# An antibody interface with ThiS, residue by residue

The target is ThiS from Flavobacteriaceae, a small sulfur carrier protein of thiamine biosynthesis. The site considered here spans β-strands, a helix and nearby loops, and the binder is an antibody Fv with a heavy chain (HC) and a light chain (LC).

Target sequence: MIKIQVNDSFLEIRENTNIIQVLEQLKSPIDGVAIAINNTIIPRNLWDKMKFTNNDNVLIIQATQGG

Starting design: VH: EVQLVESGGGLVQPGGSLRLSCAASGFNFNFYDMNWVRQAPGKGLEWVGEIKPKVEGSTTHYAESVKGRFTISRDDSKNSLYLQMNSLKTEDTAVYYCARAPKKNPSPDVILHIEMPWGQGTTVTVSS VL: DIVMTQTPLSLSVTPGQPASISCKSSQSLLNSGGYTYLNWVLQKPGQSPQRLIYEVSYRSSGVPDRFSGSGSGTDFTLKISRVEAEDVGVYYCMQTLRLLTFGQGTKLEIK

Predicted structure:
């Protein structure tokens, strides 16, 4: 298990968890959001492949109107 | 900074209607179940109802004491939660709070450490 | 509905002494995933409620470690190891397994 910060929350997750799975766990929309890990925007084509490192700071960025 | 701010409280006669609003900021409002909780003068906390996120169909649930009279809605584009109160009774007199619901852990290997912020409350008085 | 029952309903404590509040649920708060959805909420005088404890024993951010939660199934306890003046208020247990329900509250006072 590793710990990651996602916006105002933190999650304890398996090391193999990817960005798509985190979005699903938080009930985030997939469309209309951008993802940054440690201030680096992650291209959408990597979301199902990218793995987190312990203490990663993840930002889910969406329009103010919601997704 | 996470904030919830209720508004729309006031004095209303029995049988009347009132609409409360809760403005959310500082978090992804559309991810969360939202709750209304009330507190009658000198009494404990009483859950009023919930509304689920759009991805769960924005389904609502209500306490038996308000079912059929109160309707919860949300507008994710405005980060706002609403409580429409109809057929008001004197026993509906309370401070009304909005609160972000905690999330259940989705599997044994995932722990969600999510805070449960509350608003400051808005007062509804139902009196002749 | 899951009914939450607190004891005592009122508690008067000398500063520096421990305090203990009991909460019982009408059915188990343990779900099939092995998590127990029992929370403790404090309402200080003139303030909004704030959650102190979630999932039986996790402290919310900023909550001092003199607050501890324990229990399982249907029986839960909140303990304050050394009561301070700032701890006065009404303490509620709250379940989040099915909808949201509160105990009656325990008013903590300093004597």
């Amino acid at each position: 298990m590793i710990k990651i910060q996602v916006n105002d929350s933190f999650l304890e997750i398996r090391e193999n968890t990817n960005i798509i799975q985190v979005l699903e766990q938080l009930k985030s929309p997939i469309d209309g959001v951008a993802i940054a890990i440690n201030n680096t925007i992650i291209p959408r084509n990597l979301w199902d492949k990218m793995k987190f490192t312990n203490n990663d700071n993840v930002l889910i960025i969406q329009a103010t109107q919601g997704g | 900074e996470v904030q919830l701010v209720e508004s729309g409280g006031g004095l209303v006669q029995p049988g009347g209607s009132l609409r409360l609003s809760c403005a959310a900021s500082g978090f992804n409002f559309n991810f969360y179940d939202m709750n209304w909780v009330r507190q009658a003068p000198g009494k404990g906390l009483e859950w009023v109802g919930e509304i689920k996120p759009k991805v769960e169909g924005s389904t609502t649930h209500y306490a038996e004491s308000v079912k059929g009279r109160f309707t919860i809605s949300r507008d994710d584009s405005k980060n706002s939660l609403y409580l429409q109160m109809n057929s008001l009774k004197t026993e509906d007199t309370a401070v009304y709070y909005c609160a972000r619901a905690p999330k259940k852990n989705p599997s044994p290997d995932v722990i969600l450490h999510i805070e449960m912020p509350w608003g400051q409350g808005t007062t509804v008085t139902v009196s002749s | 509905d899951i009914v939450m029952t607190q004891t005592p309903l009122s508690l008067s404590v000398t500063p520096g002494q421990p305090a203990s509040i009991s909460c019982k649920s009408s059915q188990s708060l343990l779900n099939s995933g092995g998590y127990t959805y029992l929370n403790w909420v404090l309402q200080k005088p003139g303030q909004s409620p704030q959650r102190l404890i979630y999932e039986v024993s996790y402290r919310s951010s900023g909550v001092p470690d003199r607050f501890s939660g324990s229990g399982s199934g249907t029986d839960f306890t909140l303990k304050i190891s050394r009561v301070e003046a700032e701890d006065v208020g009404v303490y509620y247990c709250m379940q989040t397994l099915r909808l949201l329900t509160f105990g009656q509250g325990t008013k903590l006072e300093i004597k």

All structures and binding effects described here are computed, and none is measured in a laboratory. Numbering runs sequentially along each chain, without an antibody numbering scheme. Each trial mutates the parent, meaning the best design so far, and is compared with it.

## CDR-H1 and the start of CDR-H3

Trial 1 changes HC Asp33 to Ile in CDR-H1 and HC Arg100 to Tyr in CDR-H3. The starting design has no reliable placement on ThiS, so their contacts are unknown. Modelled with the target, the variant appears to be a weaker binder. Both mutations remove a charge, but the variant's placement is also uncertain, and no contact explains the result.

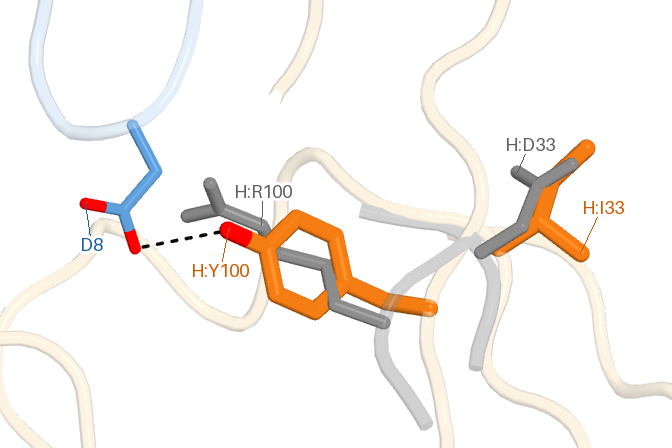
HC Arg100 to Tyr and HC Asp33 to Ile are shown with target Asp8, the parent laid onto the variant's pose, with old side chains gray, new ones orange and target residues blue. These views use one predicted model apiece and draw its polar contacts as dashes; the text follows the consensus of the predictions, so the two can differ.

Trial 2 changes HC Phe31 to Gly and HC Lys103 to Asn in the same loops, again with no known contacts. With these mutations, the parent is predicted to remain the better binder. An aromatic ring and a positive charge are gone, but the complex is too uncertain to show whether either matters.

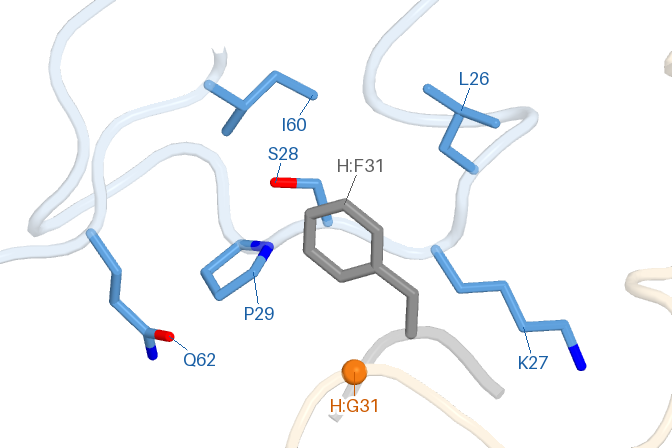
HC Phe31 to Gly is shown with target Leu26, Lys27, Ser28, Pro29, Ile60 and Gln62.

## Along the target's strands and helix

Trial 3 changes HC Val110 to Ile and HC Leu112 to Ile, CDR-H3 residues whose partners are so far undefined. The model estimates that the pair greatly boosts binding, and the variant becomes the parent. HC Ile110 lies against target Leu11, Ile13, Thr17, Gln21 and Gln25, while HC Ile112 meets target Leu11, Gln25 and Leu26. These branched, nonpolar side chains probably fit the hydrophobic surface between strand and helix, though neither mutation can be credited alone.

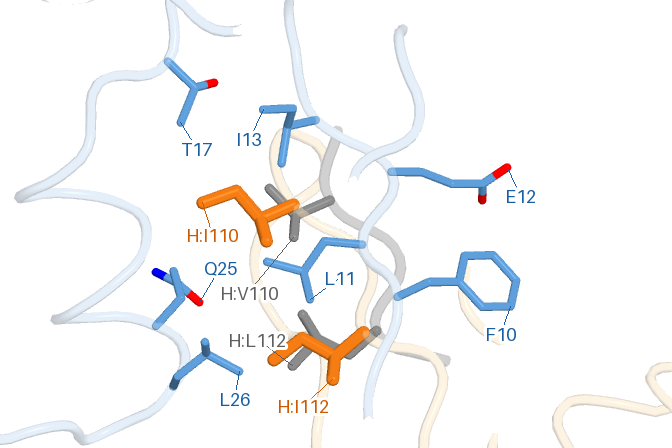
HC Val110 to Ile and HC Leu112 to Ile are shown with target Leu11, Ile13, Thr17, Gln25 and Leu26.

Trial 4 changes HC Asn28 to Leu in CDR-H1 and LC Thr96 to Ser in CDR-L3. The asparagine hydrogen-bonds to target Asn7 and Gln62 and rests on the latter, while the threonine has no lasting target contact. In the modelled complex, the variant seems a stronger binder, and both mutations are kept. HC Leu28 trades those polar partners for target Ile60, and LC Ser96 stays unengaged. The new hydrophobic contact is the likelier cause, but the trial does not isolate it.

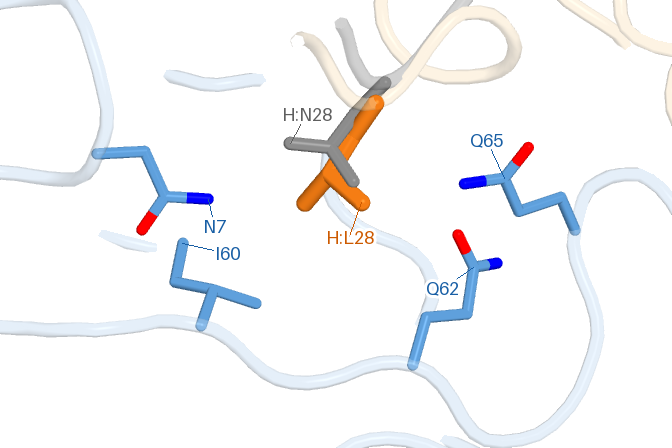
HC Asn28 to Leu is shown with target Asn7, Ile60, Gln62 and Gln65.

Trial 5 changes HC Ile110 to Leu and HC Ile114 to His, both in CDR-H3. The first sits between strand and helix, the second against target Ser9. If these mutations go ahead, binding is expected to weaken, so the parent stays. HC Leu110 keeps target Leu11, Ile13 and Gln25 but misses Thr17 and Gln21. HC His114 still meets target Ser9, and a salt bridge from HC Asp33 to target Lys27 disappears. Leucine's different branching may fit less well, although the histidine could also contribute.

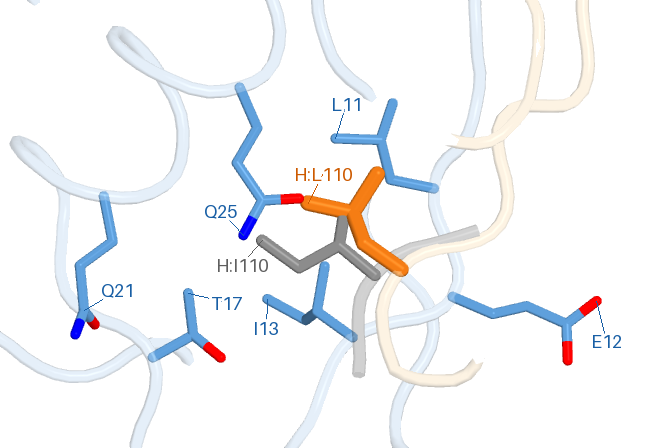
HC Ile110 to Leu is shown with target Leu11, Ile13, Thr17, Gln21 and Gln25.

Trial 6 changes HC Phe31 to Ile and HC Ile110 to Tyr. The phenylalanine covers target Ser28, Pro29 and Ile60, and the isoleucine spans strand and helix. Computed binding falls sharply. HC Ile31 meets target Lys27 and Ser28, and HC Tyr110 retains only target Ile13 and Gln25. The HC Asp33 salt bridge goes, as does a backbone hydrogen bond from HC Asp109 to target Arg14. Tyrosine may be too bulky for its place, and isoleucine too small to replace a ring.

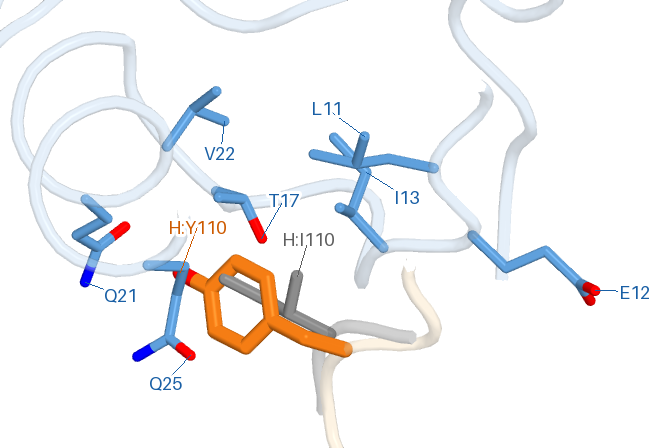
HC Ile110 to Tyr is shown with target Leu11, Ile13, Thr17, Gln21, Val22 and Gln25.

Trial 7 changes only HC Ile110 to His, on the surface around target Leu11 and Ile13. As modelled, this variant is a much weaker binder, and it can no longer be placed reliably. A polar ring probably suits this greasy surface poorly. Together with the leucine and tyrosine variants, this suggests that both shape and hydrophobicity count here.

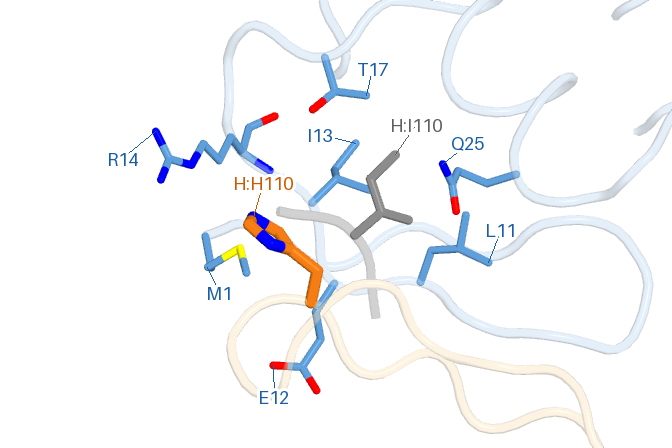
HC Ile110 to His is laid onto the parent's pose, with target Leu11, Ile13, Thr17 and Gln25.

## The strand edge and its charged neighbours

Trial 8 changes HC Leu28 to Thr and HC Ile111 to Arg. The leucine touches target Ile60. The isoleucine, in CDR-H3, rests on target Met1 and Glu12 and pairs with the latter's backbone. The parent is predicted to bind better than this variant. HC Thr28 only grazes target Asn7 and Gln62. HC Arg111 keeps its hold on target Glu12 and adds a salt bridge there, but leaves Met1. HC Asp109 also loses its backbone bond, and HC Ile110 loses target Leu11 and Thr17. The new charge pair apparently cannot repay these losses.

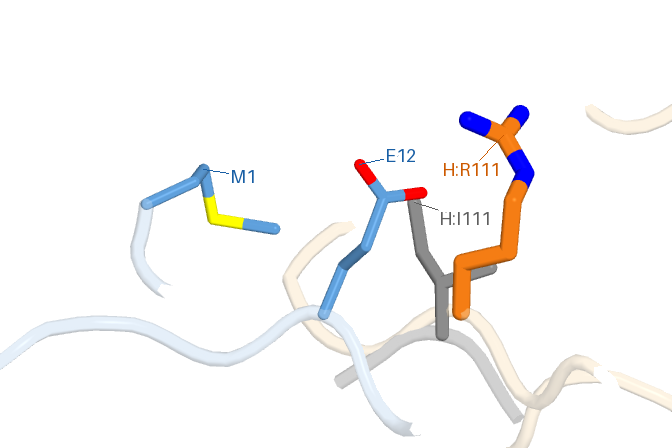
HC Ile111 to Arg is shown with target Met1 and Glu12.

Trial 9 changes HC Leu28 to Val, beside target Ile60, and HC Asp109 to Glu in CDR-H3. The aspartate lies against target Arg14, forming a salt bridge and a backbone hydrogen bond. The model estimates greatly diminished binding. HC Val28 merely brushes target Asn7, Ile60 and Gln62, while HC Glu109 keeps the packing and backbone bond without the salt bridge. Length may matter at either position, with valine too short and glutamate carrying its charge too far.

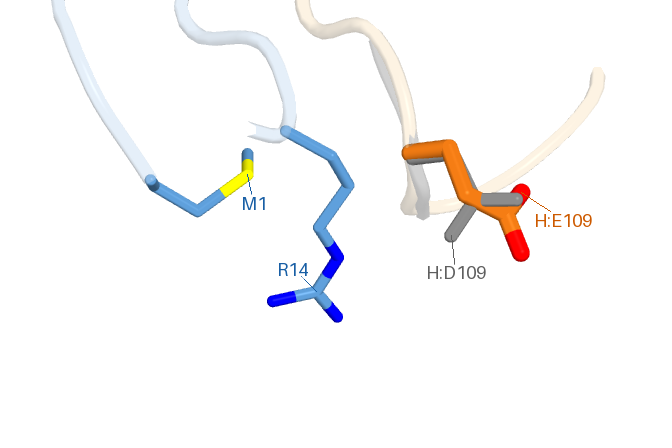
HC Asp109 to Glu is shown with target Met1 and Arg14.

Trial 10 changes HC His113 to Leu in CDR-H3. The histidine pairs with the backbone of target Phe10, lies against Phe10 and Glu12, and hydrogen-bonds to Glu12. The modelled variant appears to bind far more weakly, and it has no dependable pose. Leucine could still form backbone bonds, so the loss probably reflects the missing flat ring and its hydrogen bond.

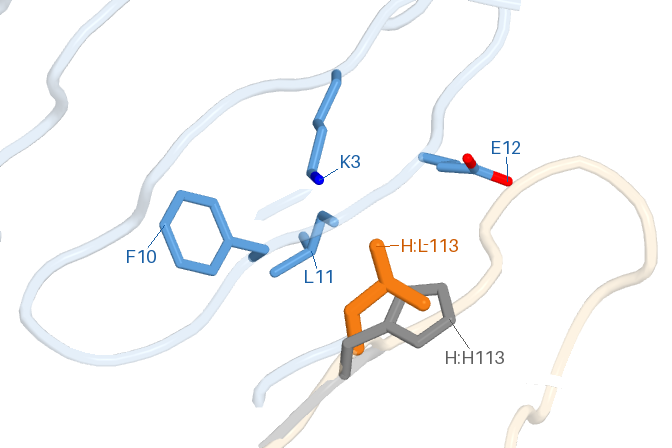
HC His113 to Leu is shown with target Lys3, Phe10, Leu11 and Glu12.

Trial 11 changes HC Arg100 to His, replacing a residue that forms a salt bridge with target Asp8. With this mutation, the parent is expected to be much the better binder. The variant's position on ThiS becomes uncertain. Histidine is shorter and mostly uncharged at neutral pH, so it probably cannot sustain the bridge.

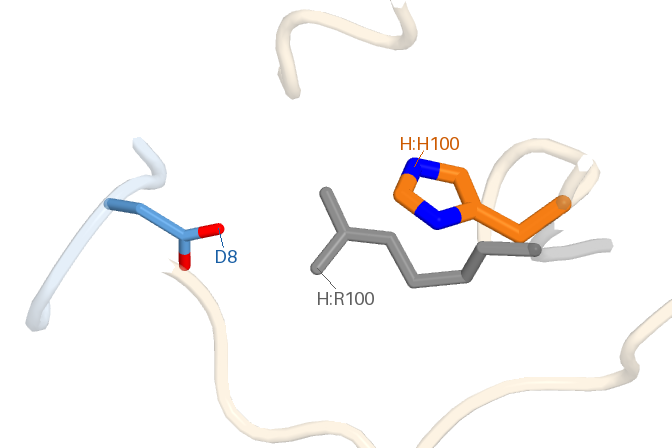
HC Arg100 to His is shown with target Asp8.

## Around the target's loops and across CDR-H3

Trial 12 changes HC Asn30 to Pro in CDR-H1, where the asparagine lightly touches target Pro29 and Gln62. The calculation indicates reduced binding. HC Pro30 settles against target Gln62, so the contacts do not explain the decline. Proline restricts the backbone and lacks an amide hydrogen, which may not suit this loop.

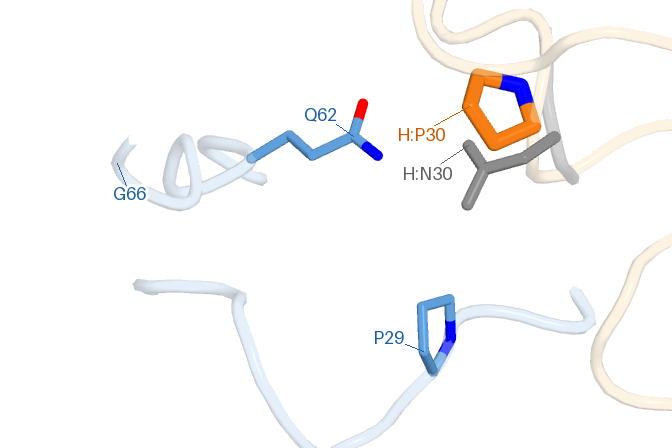
HC Asn30 to Pro is shown with target Pro29, Gln62 and Gly66.

Trial 13 changes HC Pro53 to Thr in CDR-H2 and HC Ile112 to Trp. The proline skims target Lys27, and the isoleucine contacts target Leu11, Gln25 and Leu26. In the computed complex, the variant seems a weaker binder. HC Thr53 has no stable target partner, and the HC Asp33 salt bridge is lost. HC Trp112 keeps target Leu11 and Leu26 but exchanges Gln25 for Ser9. The large ring may sit poorly against the helix, or the CDR-H2 change may disturb its surroundings.

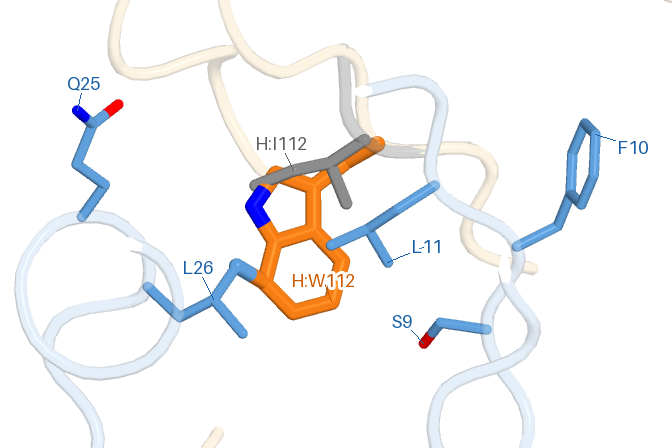
HC Ile112 to Trp is shown with target Ser9, Phe10, Leu11, Gln25 and Leu26.

Trial 14 changes HC Pro106 to Val in CDR-H3, where the proline just reaches target Gln25. With this mutation, the parent is predicted to be outperformed by a wide margin, and the variant takes its place. HC Val106 touches target Gln25 just as lightly, so its contacts do not explain the gain. Removing proline's constraint may let the rest of the loop settle more favorably.

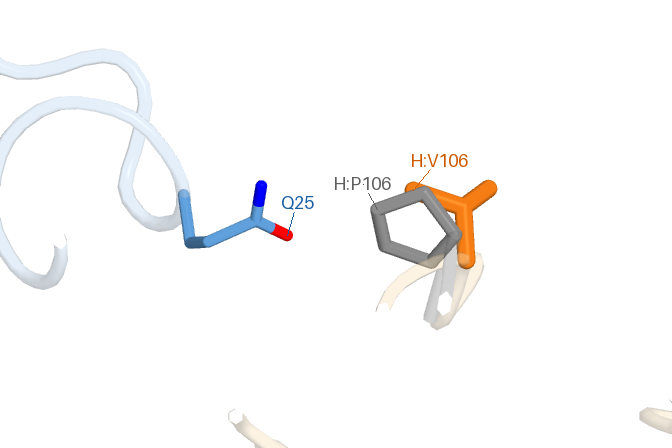
HC Pro106 to Val is shown with target Gln25.

Trial 15 changes HC Pro108 to Leu and HC Ile114 to Tyr. This proline grazes target Met1 and Arg14, and the isoleucine now rests on target Asp8 and Ser9. The model estimates a large drop in binding. HC Leu108 makes a backbone hydrogen bond to target Arg14, HC Tyr114 has no persistent contact, and the antibody shifts.

HC Val106 gains packing against target Gln25, and HC Ile111 against target Glu12, which also hydrogen-bonds to LC Asn31. However, HC Val2, Leu28 and Phe31 lose target Asp8, Ile60 and Ser28, respectively. Either mutation could drive this apparently costly rearrangement.

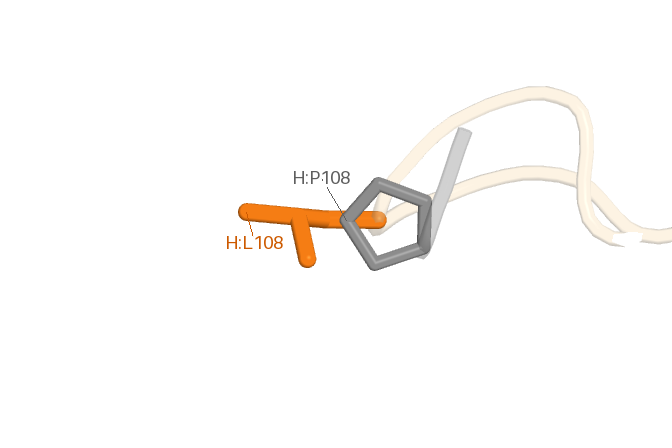
HC Pro108 to Leu is shown, with no target residue near enough to draw.

Trial 16 changes HC Glu56 to His in CDR-H2 and HC Ile111 to Val. The glutamate lies against target Lys27 in a salt bridge, while the isoleucine touches target Met1 and pairs with the Glu12 backbone. Modelled with ThiS, the variant looks a far weaker binder. HC His56 disengages, and HC Val111 keeps the backbone bond but leans on target Glu12 instead of Met1. The lost charge pair, the shorter hydrophobic reach, or both may be responsible.

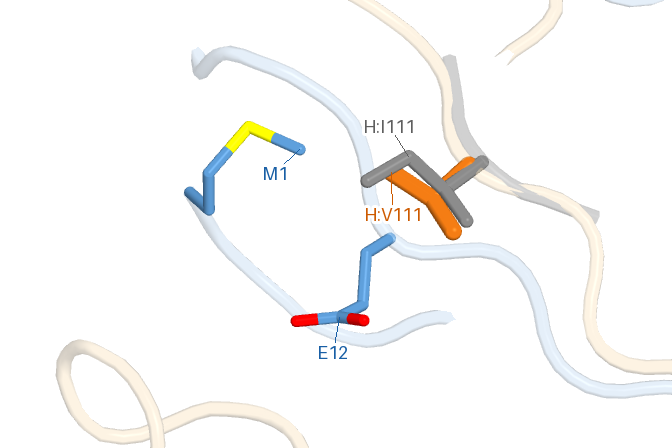
HC Ile111 to Val is shown with target Met1 and Glu12.

Trial 17 changes HC Arg100 to Asn, at the salt bridge to target Asp8. If this mutation goes ahead, binding is expected to fall far below the parent's. No trustworthy pose emerges. As with histidine, the likely problem is that a short, neutral side chain lacks arginine's reach and charge.

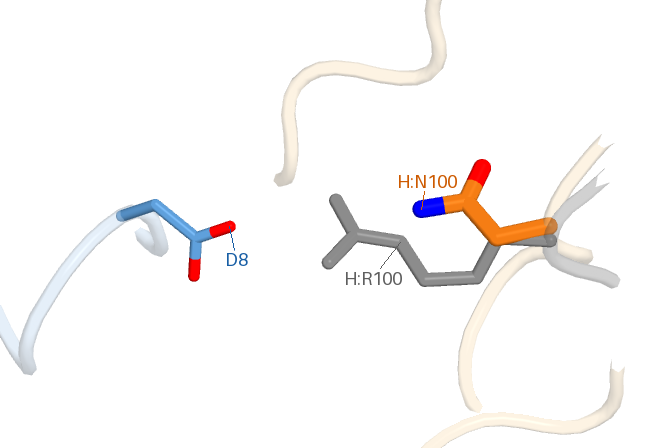
HC Arg100 to Asn is shown with target Asp8.

## The whole interface

The best design is the variant from trial 14, predicted to bind far better than the start through a confidently modelled interface. It carries HC Asn28 to Leu, HC Pro106 to Val, HC Val110 to Ile, HC Leu112 to Ile and LC Thr96 to Ser.

Final design: VH: EVQLVESGGGLVQPGGSLRLSCAASGFLFNFYDMNWVRQAPGKGLEWVGEIKPKVEGSTTHYAESVKGRFTISRDDSKNSLYLQMNSLKTEDTAVYYCARAPKKNVSPDIIIHIEMPWGQGTTVTVSS VL: DIVMTQTPLSLSVTPGQPASISCKSSQSLLNSGGYTYLNWVLQKPGQSPQRLIYEVSYRSSGVPDRFSGSGSGTDFTLKISRVEAEDVGVYYCMQSLRLLTFGQGTKLEIK

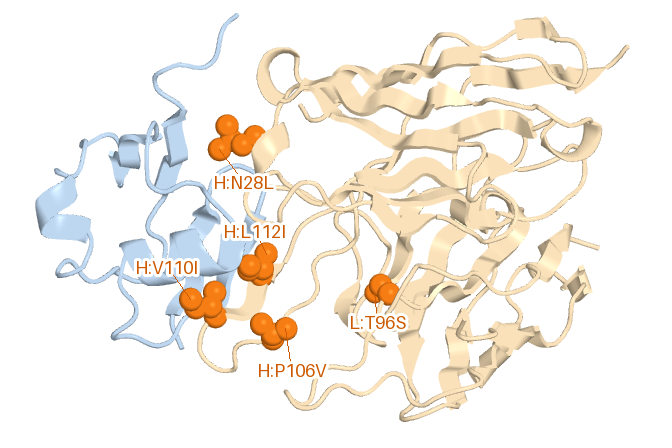
The final complex is shown with ThiS pale blue, the antibody pale orange, and side chains that differ from the start as orange spheres.

The predictions favor a CDR-H3 that runs along the target's strand, with the backbones of HC Asp109, Ile111 and His113 bonded to target Arg14, Glu12 and Phe10, respectively. In between, isoleucines at HC 110 and 112 cover the nonpolar surface between strand and helix. Histidine is preferred to leucine at HC 113, and valine to proline at HC 106.

Around this core, the predictions favor complementary charges: HC Arg100 for target Asp8 and, on evidence from paired mutations only, HC Asp109 for target Arg14 and HC Glu56 for target Lys27. Paired trials also point to sizeable hydrophobic side chains, with HC Leu28 and Phe31 over target Ile60 and HC Ile111 against target Met1.

The predicted liabilities are short, neutral residues at HC 100, proline at HC 30, and rings at HC 110, and probably at HC 112 and 114 too. Even conservative swaps call for care, because this surface appears sensitive to side-chain length and branching as well as to charge.